# A minibinder for a Hyphomonadaceae thioesterase domain-containing protein

This site on a thioesterase domain-containing protein from Hyphomonadaceae poses a mixed chemical problem. An exposed strand edge offers backbone hydrogen bonds, the helix beside it presents nonpolar side chains, and charged residues border both. The 67-residue starting binder meets the edge with its first strand and the helix with its first helix.

Target sequence: MTATATLQADEKLALDLMAAIRTAAETLCVPSHVDLVSVTVDVSARIEDASKASFESRIDRRTRTILFAGGSATVNGTIVMTATAVYSIRPA

Starting binder: FNRASAEEFVRRAGEQFFDPNRDGVIPLRYRKRNEDDPGTLEVLDATITKKGDEITAPIRLYTEPAN

This is the structural model for those sequences.
């Protein structure tokens, strides 16, 4: 029994996908920092078991001050979720 | 969307999003197909705000036509 509300499968997956995208963004921009500006998540298929997903992240566009990043989650070869995120790039 | 799980989701997202020492405001949009009406999307909008140690994230749940 947990002390918090139970997340739906897609909600658990979205947390993991957004974390993967942030890791890619942080890694690309070292030693600069990234600050999340906005995020959109789109679910494109029913998700029954978030633990079976694999994640792909991608940097879509980088300027000196803004990073556009995205990613997807795949289950059994089918993309079930996509996300896009905008980060500002802050000098170290 | 279940409102209780959606509220927990945005709270956890907020904990993940922010540097511990910086305040901020992040709009989040989460969209999925409505299982009962395939021509529509279920949408969660949240504005996730960190001020000091406090994260607040009032949510809006609604539907809109699918593109």
């Amino acid at each position: 029994m947990t002390a918090t509300a139970t997340l739906q499968a897609d909600e658990k997956l979205a947390l993991d996908l957004m974390a993967a995208i942030r890791t890619a963004a942080e890694t690309l921009c070292v030693p600069s920092h990234v600050d999340l500006v906005s995020v959109t998540v789109d679910v494109s298929a029913r998700i029954e078991d978030a633990s079976k997903a694999s994640f792909e992240s991608r940097i879509d566009r980088r300027t000196r001050t803004i990073l556009f990043a995205g990613g997807s989650a795949t289950v059994n070869g089918t993309i079930v979720m996509t996300a896009t995120a905008v980060y500002s790039i802050r000098p170290a | 969307f279940n409102r209780a799980s959606a509220e927990e989701f945005v709270r956890r997202a907020g904990e993940q999003f922010f540097d511990p020492n910086r305040d901020g405001v992040i709009p989040l949009r989460y969209r999925k197909r409505n299982e009962d009406d395939p021509g529509t999307l279920e949408v969660l909008d949240a504005t996730i705000t960190k001020k000091g140690d406090e994260i607040t994230a009032p949510i809006r749940l609604y539907t809109e036509p699918a593109n």

All structures and binding changes here are computed, and none is confirmed by measurement. Each design mutates the reference, the best binder so far. Residues belong to the binder unless assigned to the target.

## R12Q+P58E

Helix residue R12 rests on target L7 and L15, while P58, in the third strand, has no steady contact. Next to the starting binder, this variant is predicted to bind better and becomes the reference. Q12 keeps only the L15 contact and E58 makes none, so the contacts do not explain the gain.

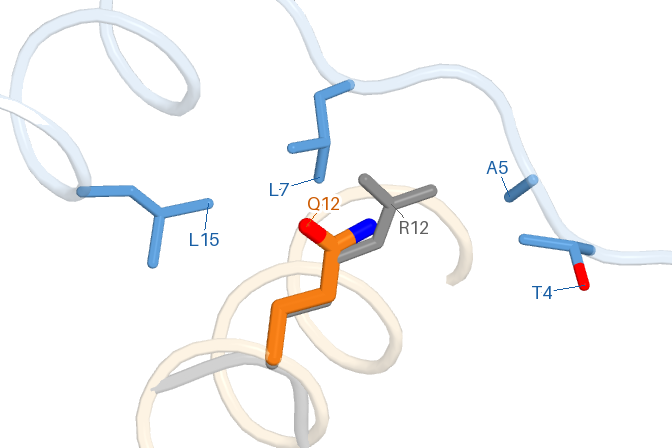
R12Q near target L7 and L15, with the old side chain gray, the new one orange and target residues blue. The close-ups each come from a single predicted structure, whose polar contacts are dashed; the text counts only contacts that most of the models share.

## N2A+R29S

N-terminal N2 grazes target Q8, and strand residue R29 pairs with target V39 and V41 while leaning on T40. Predicted engagement is about unchanged, so the reference stays. S29 loses the T40 contact but keeps both backbone bonds, which probably matter more than the side chain.

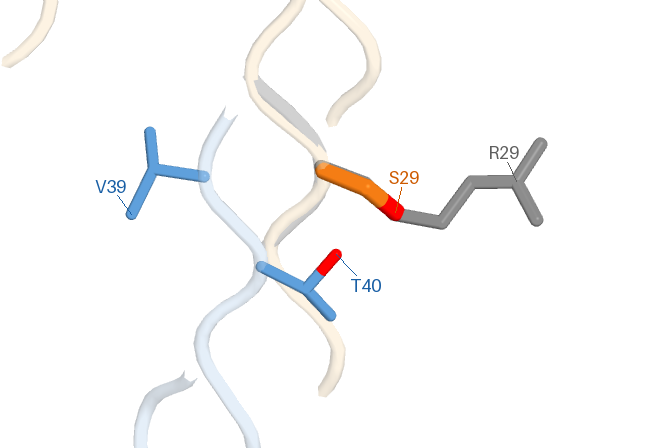
R29S beside target V39 and T40.

## R22D+E35V

Loop residue R22 forms a salt bridge with target D35 and lies against target R90; loop residue E35 pairs with target R46. Once both mutations are made, the modelled interaction weakens, and they are dropped. D22 takes over the R90 bridge from binder D19 but sits near the acidic target D35, and V35 loses the R46 bridge. Either change could be costly.

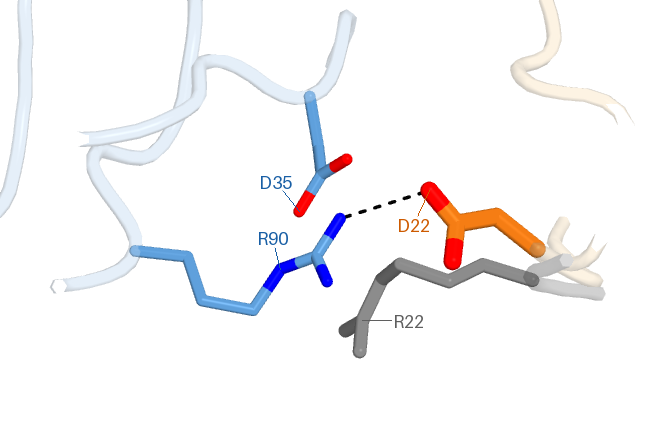
R22D with target D35 and R90.

## A6N+E35Y

Helix residue A6 brushes target E11, and E35 bridges to target R46. Predicted recognition is about equal to that of the reference, which stands. N6 hydrogen-bonds to E11, while Y35 lies against target A45 and R46 and bonds to their backbone. These contacts may offset the lost bridge.

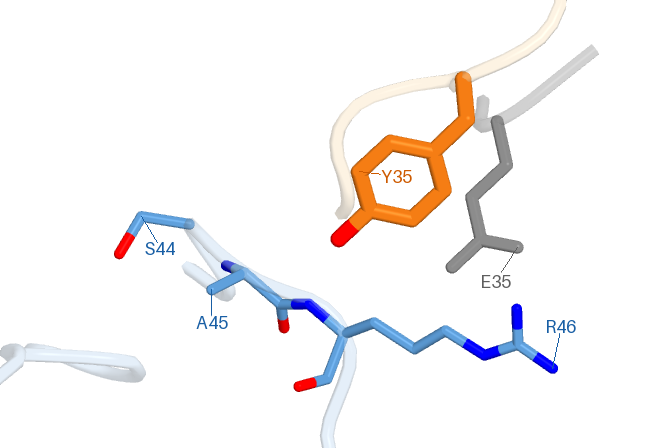
E35Y beside target S44, A45 and R46.

## A4E+Q12R

In the helix, A4 grazes target A5 and Q12 touches target L15. Next to the reference, the variant is expected to bind about equally well, and it is not kept. E4 remains peripheral and R12 regains target L7. Restoring arginine has no evident cost, so the earlier gain cannot simply be credited to glutamine.

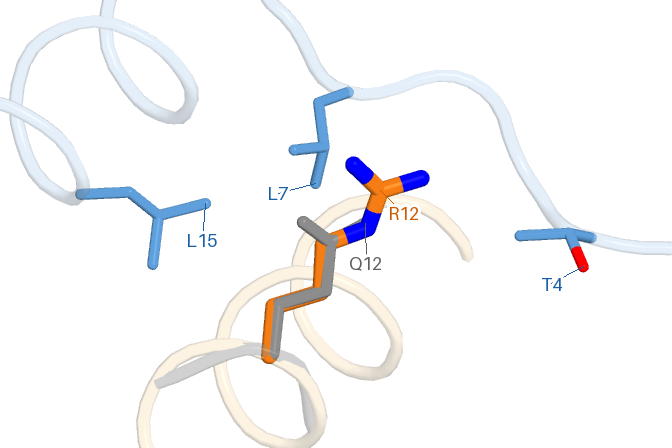
Q12R near target L7 and L15.

## E8Q+I26L

Helix residue E8 lies on target A5 and L7, and strand residue I26 on target L36. Computed engagement holds about level, leaving the reference in place. Q8 adds target T4 and L26 adds S38, while F9 and F17 each lose a nonpolar contact. These conservative swaps seem only to redistribute packing.

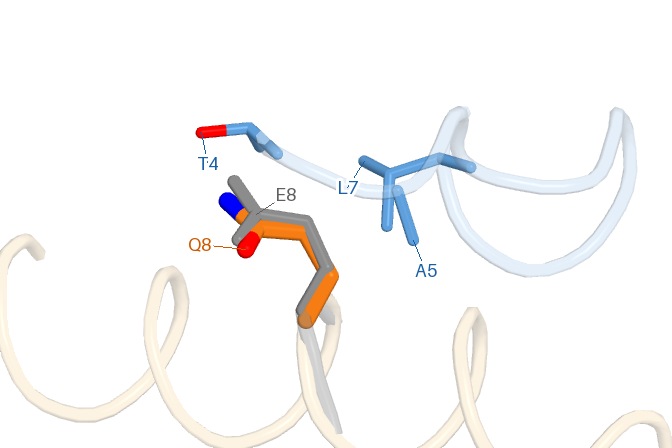
E8Q with target T4, A5 and L7.

## A6M+R31M

A6 is barely in reach of target E11; strand residue R31 bonds to the backbone of target V41 and V43 and forms a salt bridge with D42. With both mutations, the predicted interaction is preserved, and the reference stays. M6 adds little, and M31 keeps the strand pairing while resting on D42, suggesting that the bridge is dispensable.

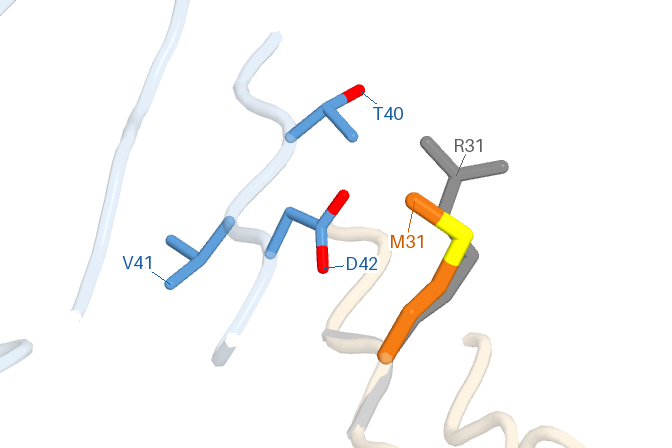
R31M over target T40, V41 and D42.

## A6V+E8K+L28T

A6 skims target E11, E8 contacts target A5 and L7, and strand residue L28 sits on target V39. Modelled recognition roughly matches the reference, so nothing is carried forward. K8 adds a bond to the A5 backbone, and V6 and T28 keep their predecessors' contacts. Position 8 apparently accepts either charge.

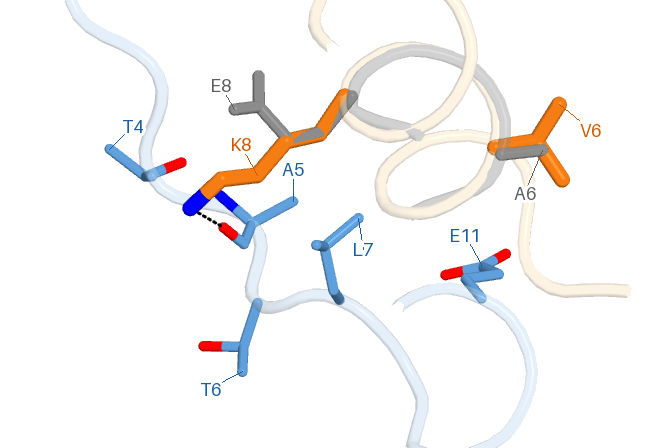
E8K and A6V near target A5, L7 and E11.

## F9Y+R22Q

Helix residue F9 covers target E11, A14, L15 and M18, and R22 sits between target D35 and R90. The variant is predicted to bind about as well as the reference and is set aside. Y9 retains all but M18, and Q22 rests on D35. Losing both an attraction and a repulsion at position 22 may roughly cancel out.

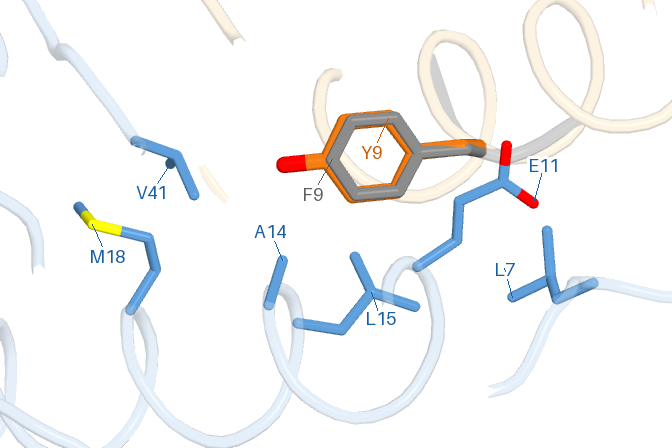
F9Y among target E11, A14, L15 and M18.

## F9K+P27L

F9 lies against the target helix, while strand residue P27 touches target S38 and bonds to the V39 backbone. Predicted engagement strengthens, making this the reference. K9 shifts toward target A5 and L7, bonds to the T6 backbone and forms a salt bridge with E11. L27 has the backbone NH that proline lacks and adds a bond to target V37. Both changes plausibly help.

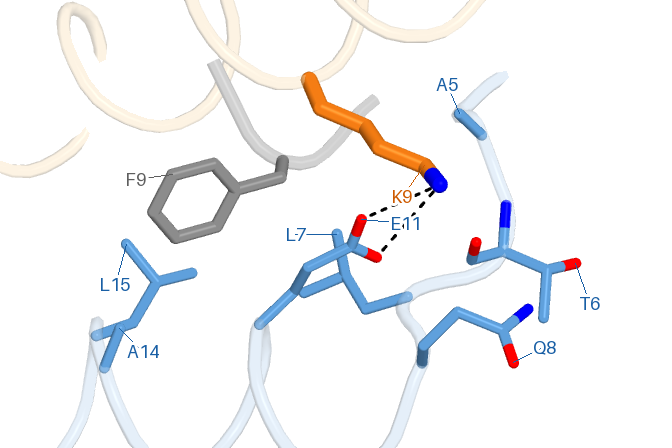
F9K with target A5, T6, L7 and E11.

## D19Q+R22W

Loop residue D19 bridges to target R90 near target D35, and R22 also lies against R90. Once these mutations are made, the computed interaction is severely undermined, and both are dropped. Q19 bonds to the target V34 backbone, W22 lies on D35 and R90, and F17 loses target A19 and R22. The bulky indole may disturb the loop and neighboring helix, though its effect is not isolated.

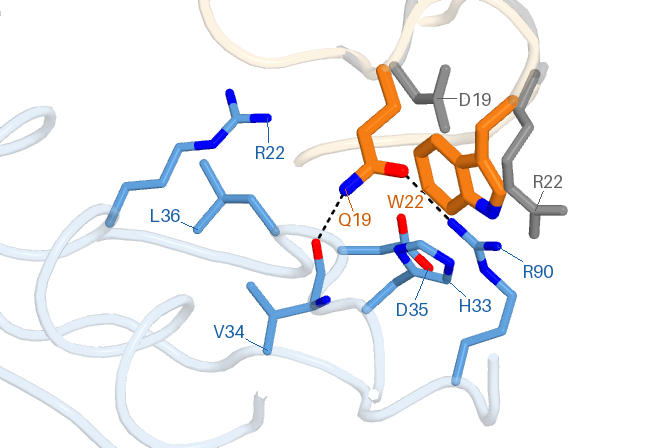
D19Q and R22W near target V34, D35 and R90.

## E8Q+D19N+R31L

E8 touches target A5, while D19 and R31 form salt bridges with target R90 and D42, respectively. Predicted recognition is about equal to that of the reference, which is retained. Q8 stays on A5, N19 only grazes its neighbors, and L31 keeps the backbone pairing. Both bridges seem expendable, which points toward W22 in the preceding loss.

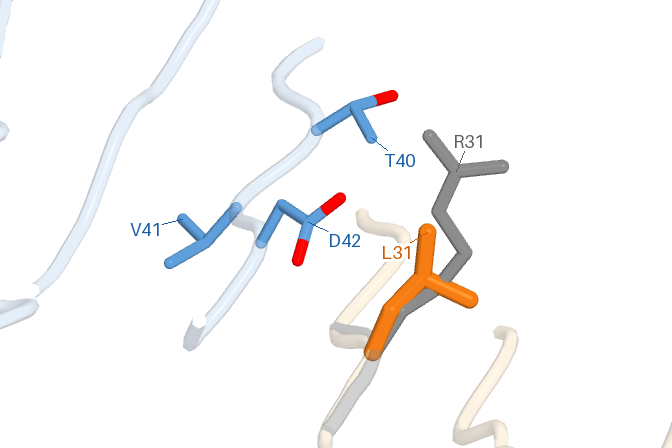
R31L over target T40, V41 and D42.

## Q16D+F17D

At the helix end, Q16 brushes target L15 and A19, and F17 nestles among target M18, A19, R22 and L36. Next to the reference, the variant is predicted to bind far worse and is discarded. No reliable bound arrangement emerges. Replacing an aromatic ring with a carboxylate on a largely nonpolar patch is the likely cause, though D16 may contribute.

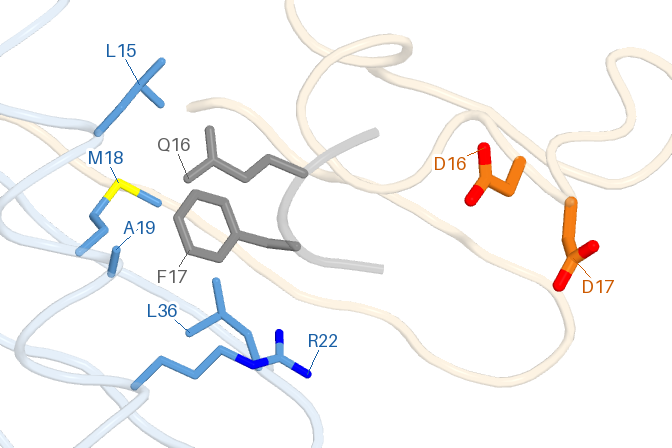
F17D and Q16D laid onto the earlier design's pose, near target L15, M18, A19, R22 and L36.

## R22M+Y30E

R22 lies on target R90; strand residue Y30 hydrogen-bonds to target D10 and covers A14, V41 and V43. Modelled engagement falls sharply, and the reference stays. The binder cannot be placed with confidence. E30 would remove the ring's packing and bring negative charge toward target D10 and E11, although M22 is not cleared of blame.

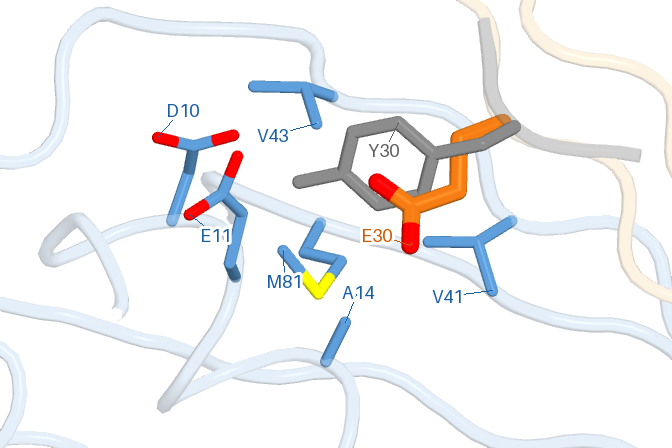
Y30E laid onto the earlier design's pose, near target D10, E11, V41 and V43.

## K9F+A13L+Y30R

K9 bridges to target E11, helix residue A13 skims target L15, and Y30 spans target D10 and the strand valines. With these mutations, the predicted interaction is strengthened, giving a new reference. F9 returns to target A14 and L15, L13 reaches L15 and M18, and R30 takes over the E11 bridge while still covering V41 and V43. The combination probably gains nonpolar packing while keeping a partner for the acid.

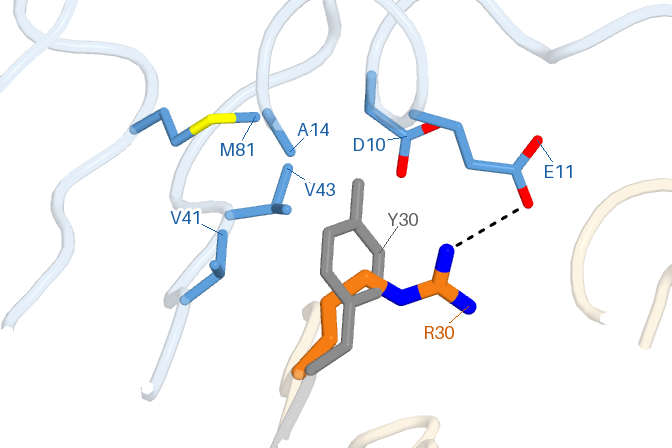
Y30R with target D10, E11, V41 and V43.

## I26H+R30Y

I26 rests on target L36, and R30 pairs with target E11. Computed recognition is far poorer than in the reference, so neither mutation is kept. H26 trades packing for a bond to the L36 backbone, Y30 returns to target D10, and F17 and L13 lose target L36 and L15, respectively. The nonpolar cluster appears to loosen, though the lost bridge could also matter.

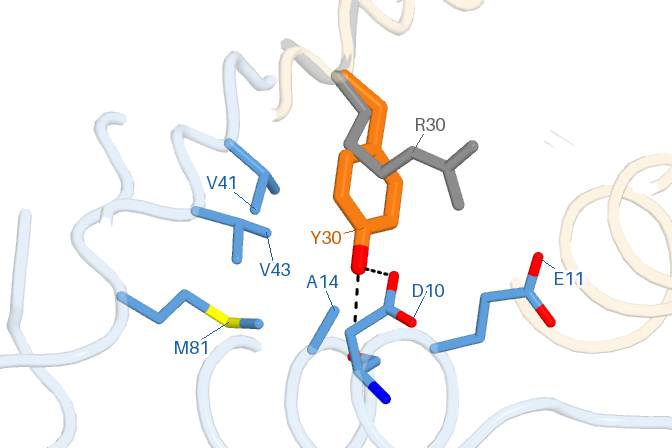
R30Y among target D10, E11, A14, V41 and V43.

## L27I+R30Y+K32E

L27 pairs with target V37 and V39, R30 with target E11, and strand residue K32 contacts target Q8, D10 and V43. The variant is expected to bind about as well as the reference, which stays. I27 keeps the backbone bonds, Y30 bonds to D10, and E32 remains on V43 despite the nearby acid. Tyrosine is tolerated here, implicating H26 in the preceding loss.

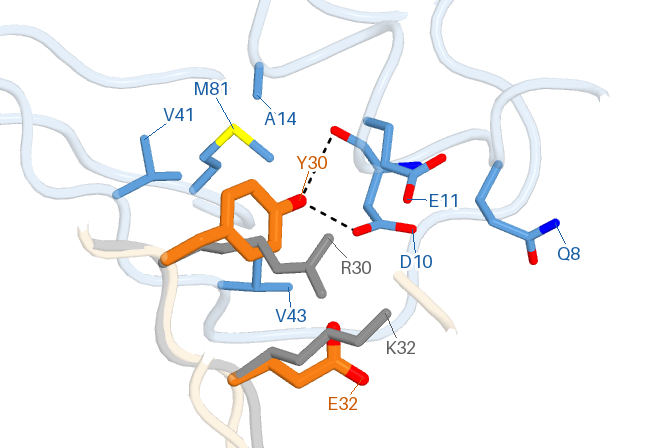
R30Y and K32E near target Q8, D10, E11 and V43.

## The resulting binder

The best design comes from K9F+A13L+Y30R and differs from the start by R12Q+A13L+P27L+Y30R+P58E. It is predicted to bind far better than the start, with a confidently modelled interface.

Final sequence: FNRASAEEFVRQLGEQFFDPNRDGVILLRRRKRNEDDPGTLEVLDATITKKGDEITAEIRLYTEPAN

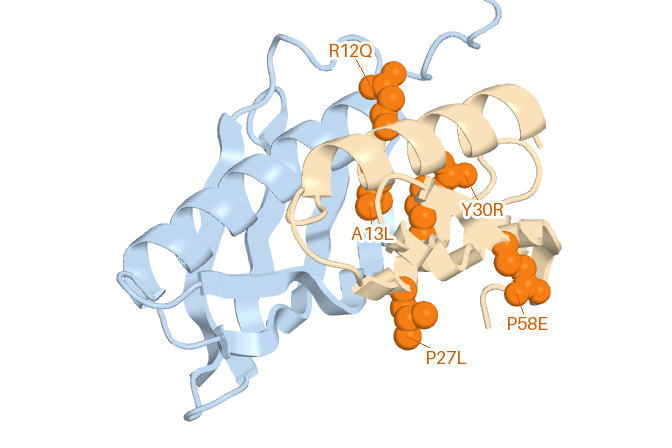
The final complex, with the target pale blue, the binder pale orange and side chains that differ from the start as orange spheres.

## What this target wants

The predictions favor continuous backbone pairing from binder positions 27, 29 and 31 to target V37, V39, V41 and V43. Leucine or isoleucine at 27 makes a bond that proline cannot, while the side chains at 29 and 31 can vary.

They also favor nonpolar cover for target L15, M18 and L36, supplied by F9, L13, F17 and isoleucine or leucine at 26. Position 30 suits arginine or tyrosine, each able to lie across the target valines and reach an acid. Lysine at 9 is an alternative partner for target E11. The outlying salt bridges appear negotiable.

The changes to avoid, each seen only alongside another mutation, are acids at 16, 17 or 30, histidine at 26, tryptophan at 22, and R22D+E35V.